# Editing a minibinder against TrbC

The target is TrbC, a bacterial pilin assembly protein of the type-F conjugative transfer system.

Target sequence: MPAARISDVDLDQIAGGYAREVQDRLRAGPGGASVGLYIFISLSLPQQTLDRIFDQAARAQGVIVIRGLADGSMQKTLQRVKQLIGQRQVGVQIDPQAFERYAVTSVPSVVLTHQGDECGAASCPASGFVKATGDVSLDYVLERFAQIPKSAAEANRRLQTLRGHP

Starting binder sequence: MREERDRLFRENLRLLEEFRRALERELSETSDDIETFENPNGSYSIMFDFDGSPVVISFYVNYYDYSPFYIRIYFLR

Folding the sequences together gives this model.
Amino acid sequence: MPAARISDVDLDQIAGGYAREVQDRLRAGPGGASVGLYIFISLSLPQQTLDRIFDQAARAQGVIVIRGLADGSMQKTLQRVKQLIGQRQVGVQIDPQAFERYAVTSVPSVVLTHQGDECGAASCPASGFVKATGDVSLDYVLERFAQIPKSAAEANRRLQTLRGHP
Amino acid sequence: MREERDRLFRENLRLLEEFRRALERELSETSDDIETFENPNGSYSIMFDFDGSPVVISFYVNYYDYSPFYIRIYFLR
């Protein structure tokens, strides 16, 4: 099958700084044990809505989640994601299973998890997360989440980062 | 239970490898410098230049998911 060999160039030496930075970010935000902020979208949402969501997610250190590739193409998906990210620091996750796990049936939706350990693959008990649906600002959503005892500390922390303040 | 999870996990790894190879083939048509590495959390990443921007695509195999993996895209810089 694939007998072609990639060049023996040691790309690890060239990209060492990038690899470490990426690994640090992945370690800080893998699924499972840590609390995460996830904003579920479709790339078909109005451009103005997407621009606001990407800005707010970057500021609040959330992760954008989409269900699949644009037209089944990674190149088209990368092109659209690059345009939406712009100069922001925000990741985009392609994860159809997460839509099932948090029962996300419409977009945009915001999910803040409490403890990832208790969520199963296809479902998460309601005690493990809070969810808000609709085209509303992340500021408003996090204020609502802050009124729920289990999510209050993390929601308030995210509100502070979203607003750029201590 | 454990045997079923192990079977699903092995199948997900096989599907991930098939997807990764197809993706690398598609990307190699437009990029010559694709770097791959395994992250400390067990996920697998490829790094390359996309239209002048460094990008990382990470693949994470979830032991419990029906989906073989999920992908996270991050543009550096």

All structures and effects on binding described here come from computational prediction, not from measurement.

## Candidate 1: Leu23→Phe + Val55→Phe + Tyr70→Phe

These three edits to the binder are predicted to weaken binding. Phe23 keeps the old contact with target Met74, and Phe70 those with target Gln93 and Asp95. Phe55 packs against target Leu78 and Lys82, where valine only grazed Leu78, but binder Phe75 loses target Val81 and Lys82. The added ring may compete for a surface that is already occupied. The starting design remains the parent, the best design so far.

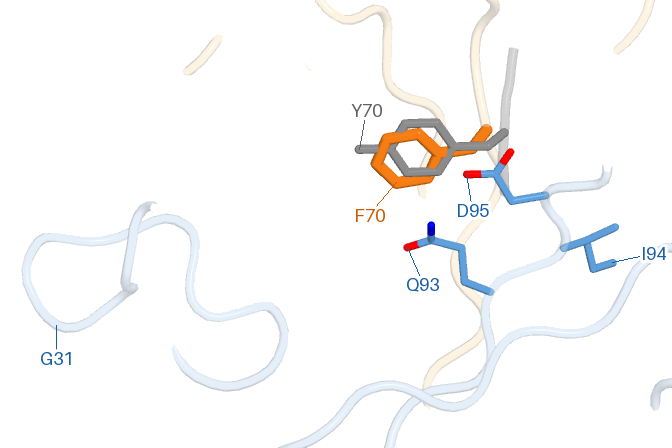
Tyr70→Phe near target Gln93, Ile94 and Asp95, with the old side chain gray, the new one orange and target residues blue. The close-ups each come from a single predicted structure, whose polar contacts are dashed; the description keeps to bonds found in a majority of the models.

## Candidate 2: Ile34→Met + Glu35→Ser + Asn39→Gly

Predicted binding is essentially unchanged. Glycine has no side chain to replace the packing of Asn39 against target Gln23 and Leu26, and neither Met34 nor Ser35 makes a lasting contact. This end of the binder's first strand seems to contribute little. The parent is kept.

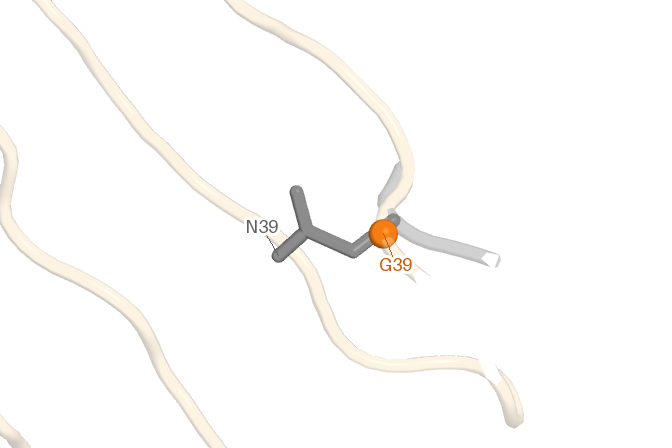
Asn39→Gly, with the old binder laid onto the new pose and no target residue near enough to draw.

## Candidate 3: Glu26→Ile + Glu35→Arg + Tyr74→Leu

The combination is predicted to be tolerated, without displacing the parent. Helix position 26 moves from target Gln75 to the more hydrophobic Met74, and Arg35 reaches target Leu11. Leu74, however, gives up the tyrosine's packing on target Val90 and Gly91. Gains and losses may cancel.

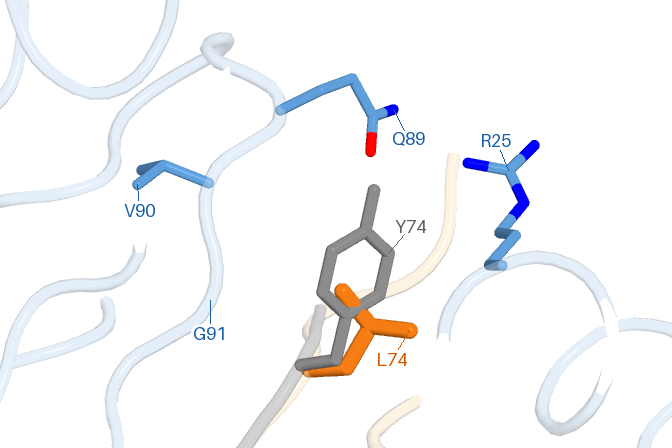
Tyr74→Leu near target Arg25, Gln89, Val90 and Gly91.

## Candidate 4: Leu23→Arg + Gly52→Val

This pair is predicted to be severely damaging and is discarded. No reliable pose emerges, so any explanation rests on the parent. There, Leu23 lies against target Met74, a nonpolar neighbor poorly suited to a charged arginine. Gly52 makes no stable contact, but valine could strain its loop, which holds target Lys82.

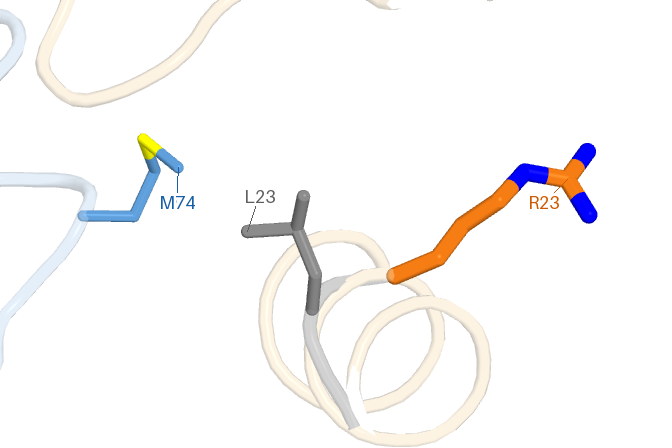
Leu23→Arg beside target Met74, with the variant laid onto the parent's pose.

## Candidate 5: Ser45→Asp + Phe50→Met

The candidate is inferior to the parent by the score and is dropped. Met50 retains the phenylalanine's contacts with target Leu78 and Gln79 and adds packing and a backbone hydrogen bond to Lys82. Asp45 meets target Tyr18, whereas serine brushed Leu26. As the pose shifts, binder Ser53 loses its hydrogen bond to target Lys82, and binder Phe37 and Leu76 lose packing. These losses may outweigh the local gains.

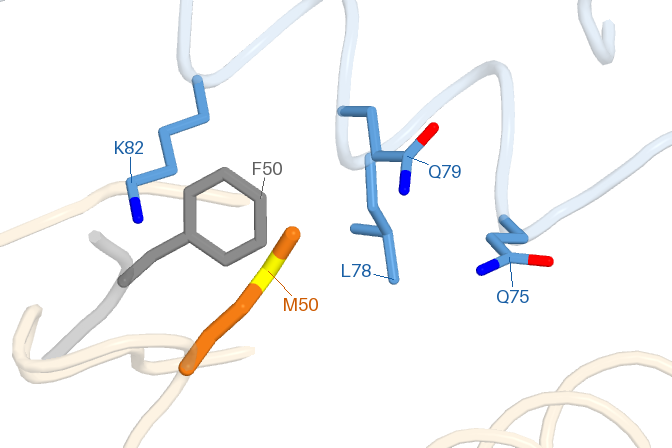
Phe50→Met among target Gln75, Leu78, Gln79 and Lys82.

## Candidate 6: Leu27→Gly + Asn39→Leu + Ser53→Glu

Predicted binding is reduced, and the parent stands. The complex is too uncertain for new contacts to be read. In the parent, Asn39 touches target Gln23 and Leu26, and Ser53 hydrogen-bonds to target Lys82. Leu27 makes no lasting contact, but glycine there could destabilize the binder's helix.

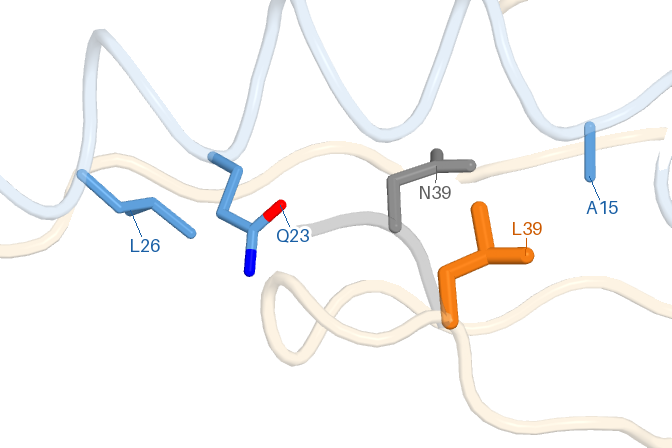
Asn39→Leu near target Ala15, Gln23 and Leu26.

## Candidate 7: Glu26→Asp + Leu27→Met + Glu35→Asp

These conservative edits leave predicted binding about the same and are not carried forward. Glu26 packed on target Gln75, while the shorter Asp26 only skims it and Met74. Met27 and Asp35 have no consistent partner. Together with candidate 3, this suggests that positions 26 and 35 are permissive.

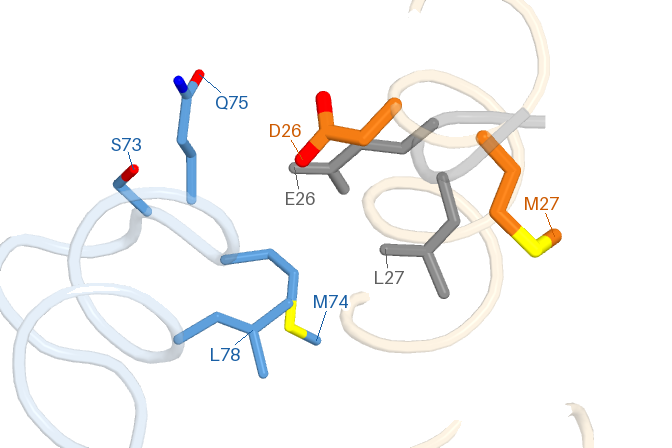
Glu26→Asp + Leu27→Met near target Ser73, Met74, Gln75 and Leu78.

## Candidate 8: Asp51→Glu + Arg72→Asp

The two edits are predicted to strengthen binding, and this candidate becomes the parent. Asp72 gives up the arginine's packing on target Val63, keeps a hydrogen bond to Gln93 and forms a salt bridge with Arg25. Reversing the charge plausibly suits that basic neighbor. Glu51 trades a salt bridge with target Lys82 for a hydrogen bond to Gln79, while retaining the backbone bond to Lys82. Neither edit is tested alone, so the credit is shared.

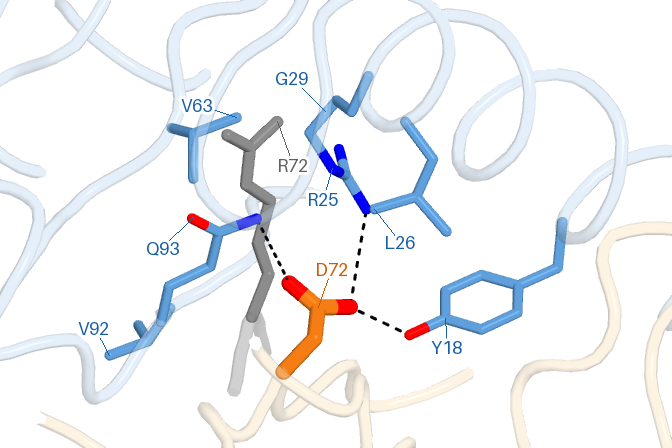
Arg72→Asp with target residues including Arg25, Val63 and Gln93.

## Candidate 9: Pro68→Phe + Phe69→Val + Tyr70→Ser

Predicted binding is improved, making this the new parent. Phe68 reaches target Ala121, where proline had no stable contact. Val69 lightly touches target Asp95, and Ser70 surrenders the tyrosine's packing on target Pro30 and Asp95. Moving aromatic bulk from the strand into the preceding loop may let the binder settle differently. In the shifted pose, binder Arg7 also forms a salt bridge with target Glu100.

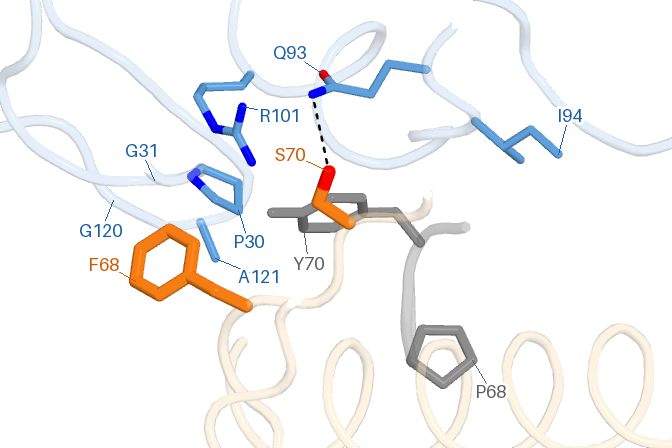
Tyr70→Ser + Pro68→Phe with target residues including Pro30, Gln93, Ile94 and Ala121.

## Candidate 10: Tyr60→Asn + Asn62→Asp

This pair is predicted to weaken binding, so candidate 9 remains the parent. Tyr60 rested on target Pro30, a contact that the small, polar asparagine does not maintain. Position 62 finds no partner before or after the edit. Lost nonpolar packing is a plausible cause, along with the loss of the Arg7 salt bridge to target Glu100.

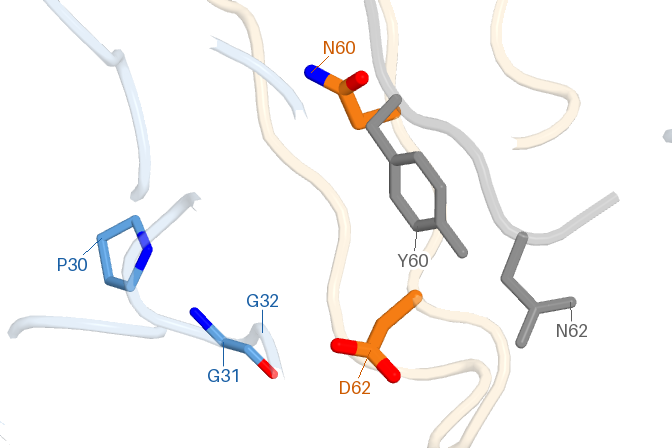
Tyr60→Asn + Asn62→Asp near target Pro30, Gly31 and Gly32.

## Candidate 11: Tyr60→Met + Asn62→Asp + Tyr66→Pro

The set is predicted to be advantageous and is adopted as the parent. Flexible Met60 extends the tyrosine's contact with target Pro30 to Arg25, Leu26 and Gly29. Asp62 now packs on target Pro30 and Gly31 and hydrogen-bonds to the Gly31 backbone. Because Asp62 also occurs in candidate 10, the difference between them lies with position 60, position 66 or both. Pro66 has no steady contact but may stiffen its loop. The Arg7 salt bridge disappears here too, so it appears dispensable.

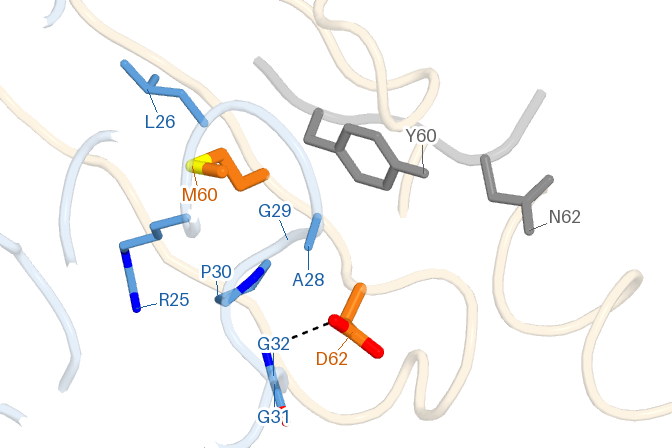
Tyr60→Met + Asn62→Asp near target Arg25, Leu26 and Gly29 to Gly32, with the old binder laid onto the new pose.

## Candidate 12: Phe50→Leu + Met60→Leu + Ile73→Glu

Predicted binding is sharply reduced, and the parent is retained. The binder takes a different pose. Ile73 packed on target Leu78 and Ile94 and paired its backbone with Val92, and Glu73 keeps none of this. A charge at that hydrophobic site is a likely cause, though not an isolated one. Leu50 moves from the Leu78 region of the target to Val81 and Lys82, and Leu60 leaves the target's Pro30 loop for Gln97.

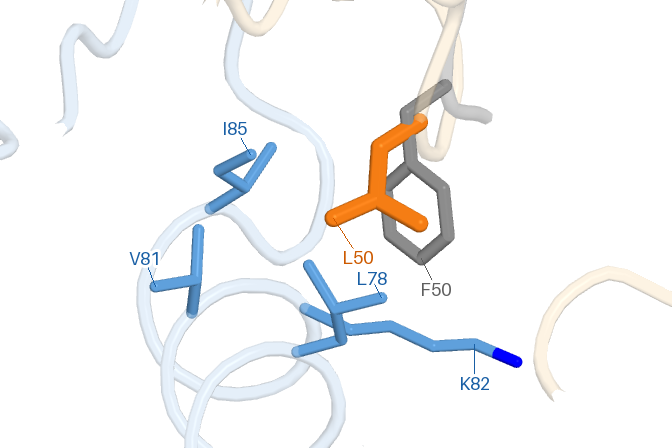
Phe50→Leu near target Leu78, Val81, Lys82 and Ile85, with the old binder laid onto the new pose.

## Candidate 13: Glu51→Thr + Val69→Asn

The candidate is far inferior by the score and is set aside. Thr51 still bonds to target Lys82 but no longer to Gln79. Asn69 loses the backbone hydrogen bond that Val69 makes to target Gln97 in the parent, perhaps because asparagine is less inclined to form a strand. The binder's hold on target Pro30 and Gly31 also loosens.

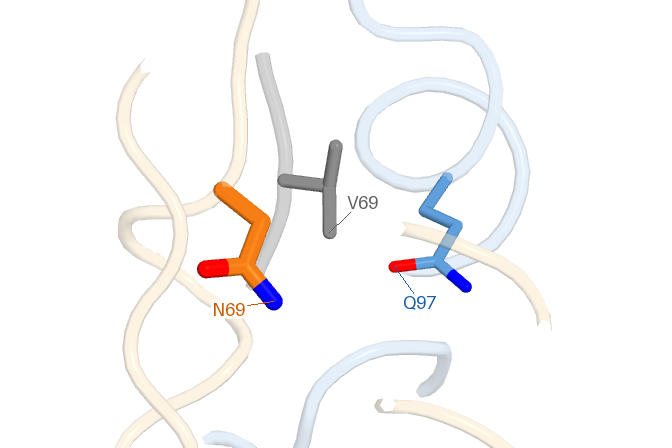
Val69→Asn beside target Gln97.

## Candidate 14: Glu38→Leu + Arg77→Trp

These edits are predicted to weaken binding greatly, leaving the parent in place. Trp77 lies against target Gly86 and Gln87 but lacks the arginine's hydrogen bond to the Gly86 backbone. Leu38 loses the glutamate's faint contacts near the target's N-terminus. The pose shifts and binder Met60 leaves target Gly29 and Pro30, a loss that new helix contacts with target Leu11 and Asp12 apparently cannot repay.

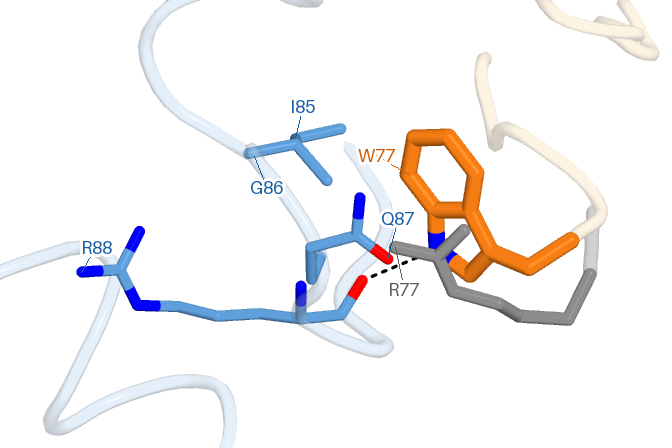
Arg77→Trp near target Ile85 to Arg88, with the old binder laid onto the new pose.

## Candidate 15: Phe37→Gln + Tyr44→Val

A large reduction in binding is predicted, and the parent is kept. The local contacts do not explain it. Gln37 gains a hydrogen bond to the backbone of target Asp10 and packs on Asp10 and Leu11, while position 44 has no stable contact in either form. Removing the aromatic rings may disturb the binder's own sheet. Elsewhere, contacts with target Arg27 and Gly31 are lost, as is that of binder Leu27 with target Met74.

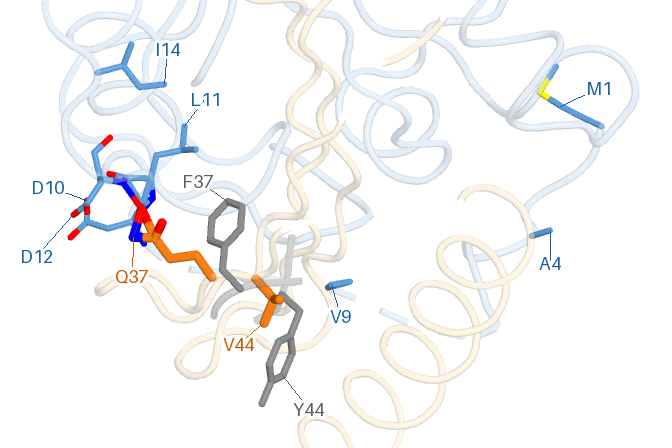
Phe37→Gln + Tyr44→Val with target residues including Ala4, Asp10 and Leu11.

## Candidate 16: Pro40→Ile + Val69→Tyr + Phe75→Tyr

The combination is predicted to be strongly damaging and is not kept. Ile40 loses the proline's packing on target Arg27 and only brushes Leu11. Tyr69 preserves the backbone bond to target Gln97. Tyr75 hydrogen-bonds to the backbone of target Leu78, but loses the phenylalanine's packing on that residue and its backbone bond to Tyr18. A hydroxyl may fit poorly in this largely nonpolar site, although the edits cannot be separated.

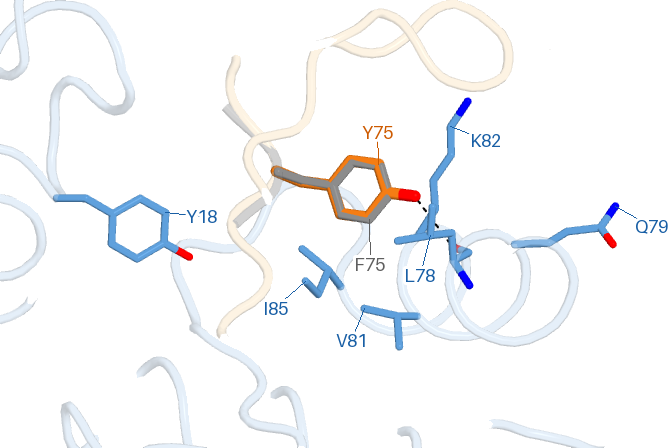
Phe75→Tyr among target Tyr18, Leu78, Val81, Lys82 and Ile85.

## The resulting design

Candidate 11 is the best overall and also carries the edits of candidates 8 and 9. Its predicted binding is far better than that of the starting design, and its interface is modelled with confidence.

Final binder sequence: MREERDRLFRENLRLLEEFRRALERELSETSDDIETFENPNGSYSIMFDFEGSPVVISFMVDYYDPSFVSIDIYFLR

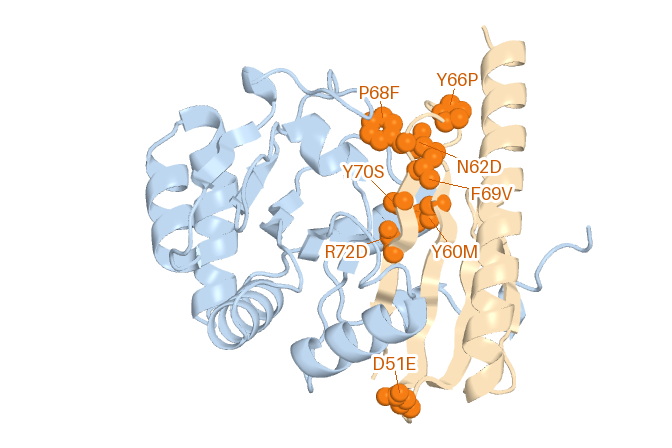
The whole final complex, with the target pale blue, the binder pale orange and side chains that differ from the start as orange spheres.

## What TrbC wants from a binder

The predictions favor a binder strand that pairs with the target's own, through backbone hydrogen bonds from Ile71 and Ile73 to target Ile94 and Val92. Beside it, binder Leu23, Leu27, Phe48, Phe50, Ile57, Ile73 and Phe75 supply nonpolar cover for the target helix bearing Met74, Leu78, Val81 and Ile85.

Around this core, the favored design has an acid at position 72 facing target Arg25, a small serine at 70 and a strand-forming residue at 69 near target Gln97. Met60, Asp62 and Phe68 gather around target Pro30 and Gly31. Glu51 bonds to target Gln79 and Lys82, and Arg77 to the backbone of target Gly86.

The predictions argue against charges at binder positions 23 and 73, extra bulk at 55, a hydroxyl on the ring at 75, asparagine at 60 or 69, and removing the rings at 37 and 44 together. Each warning is an inference from edits made in combination.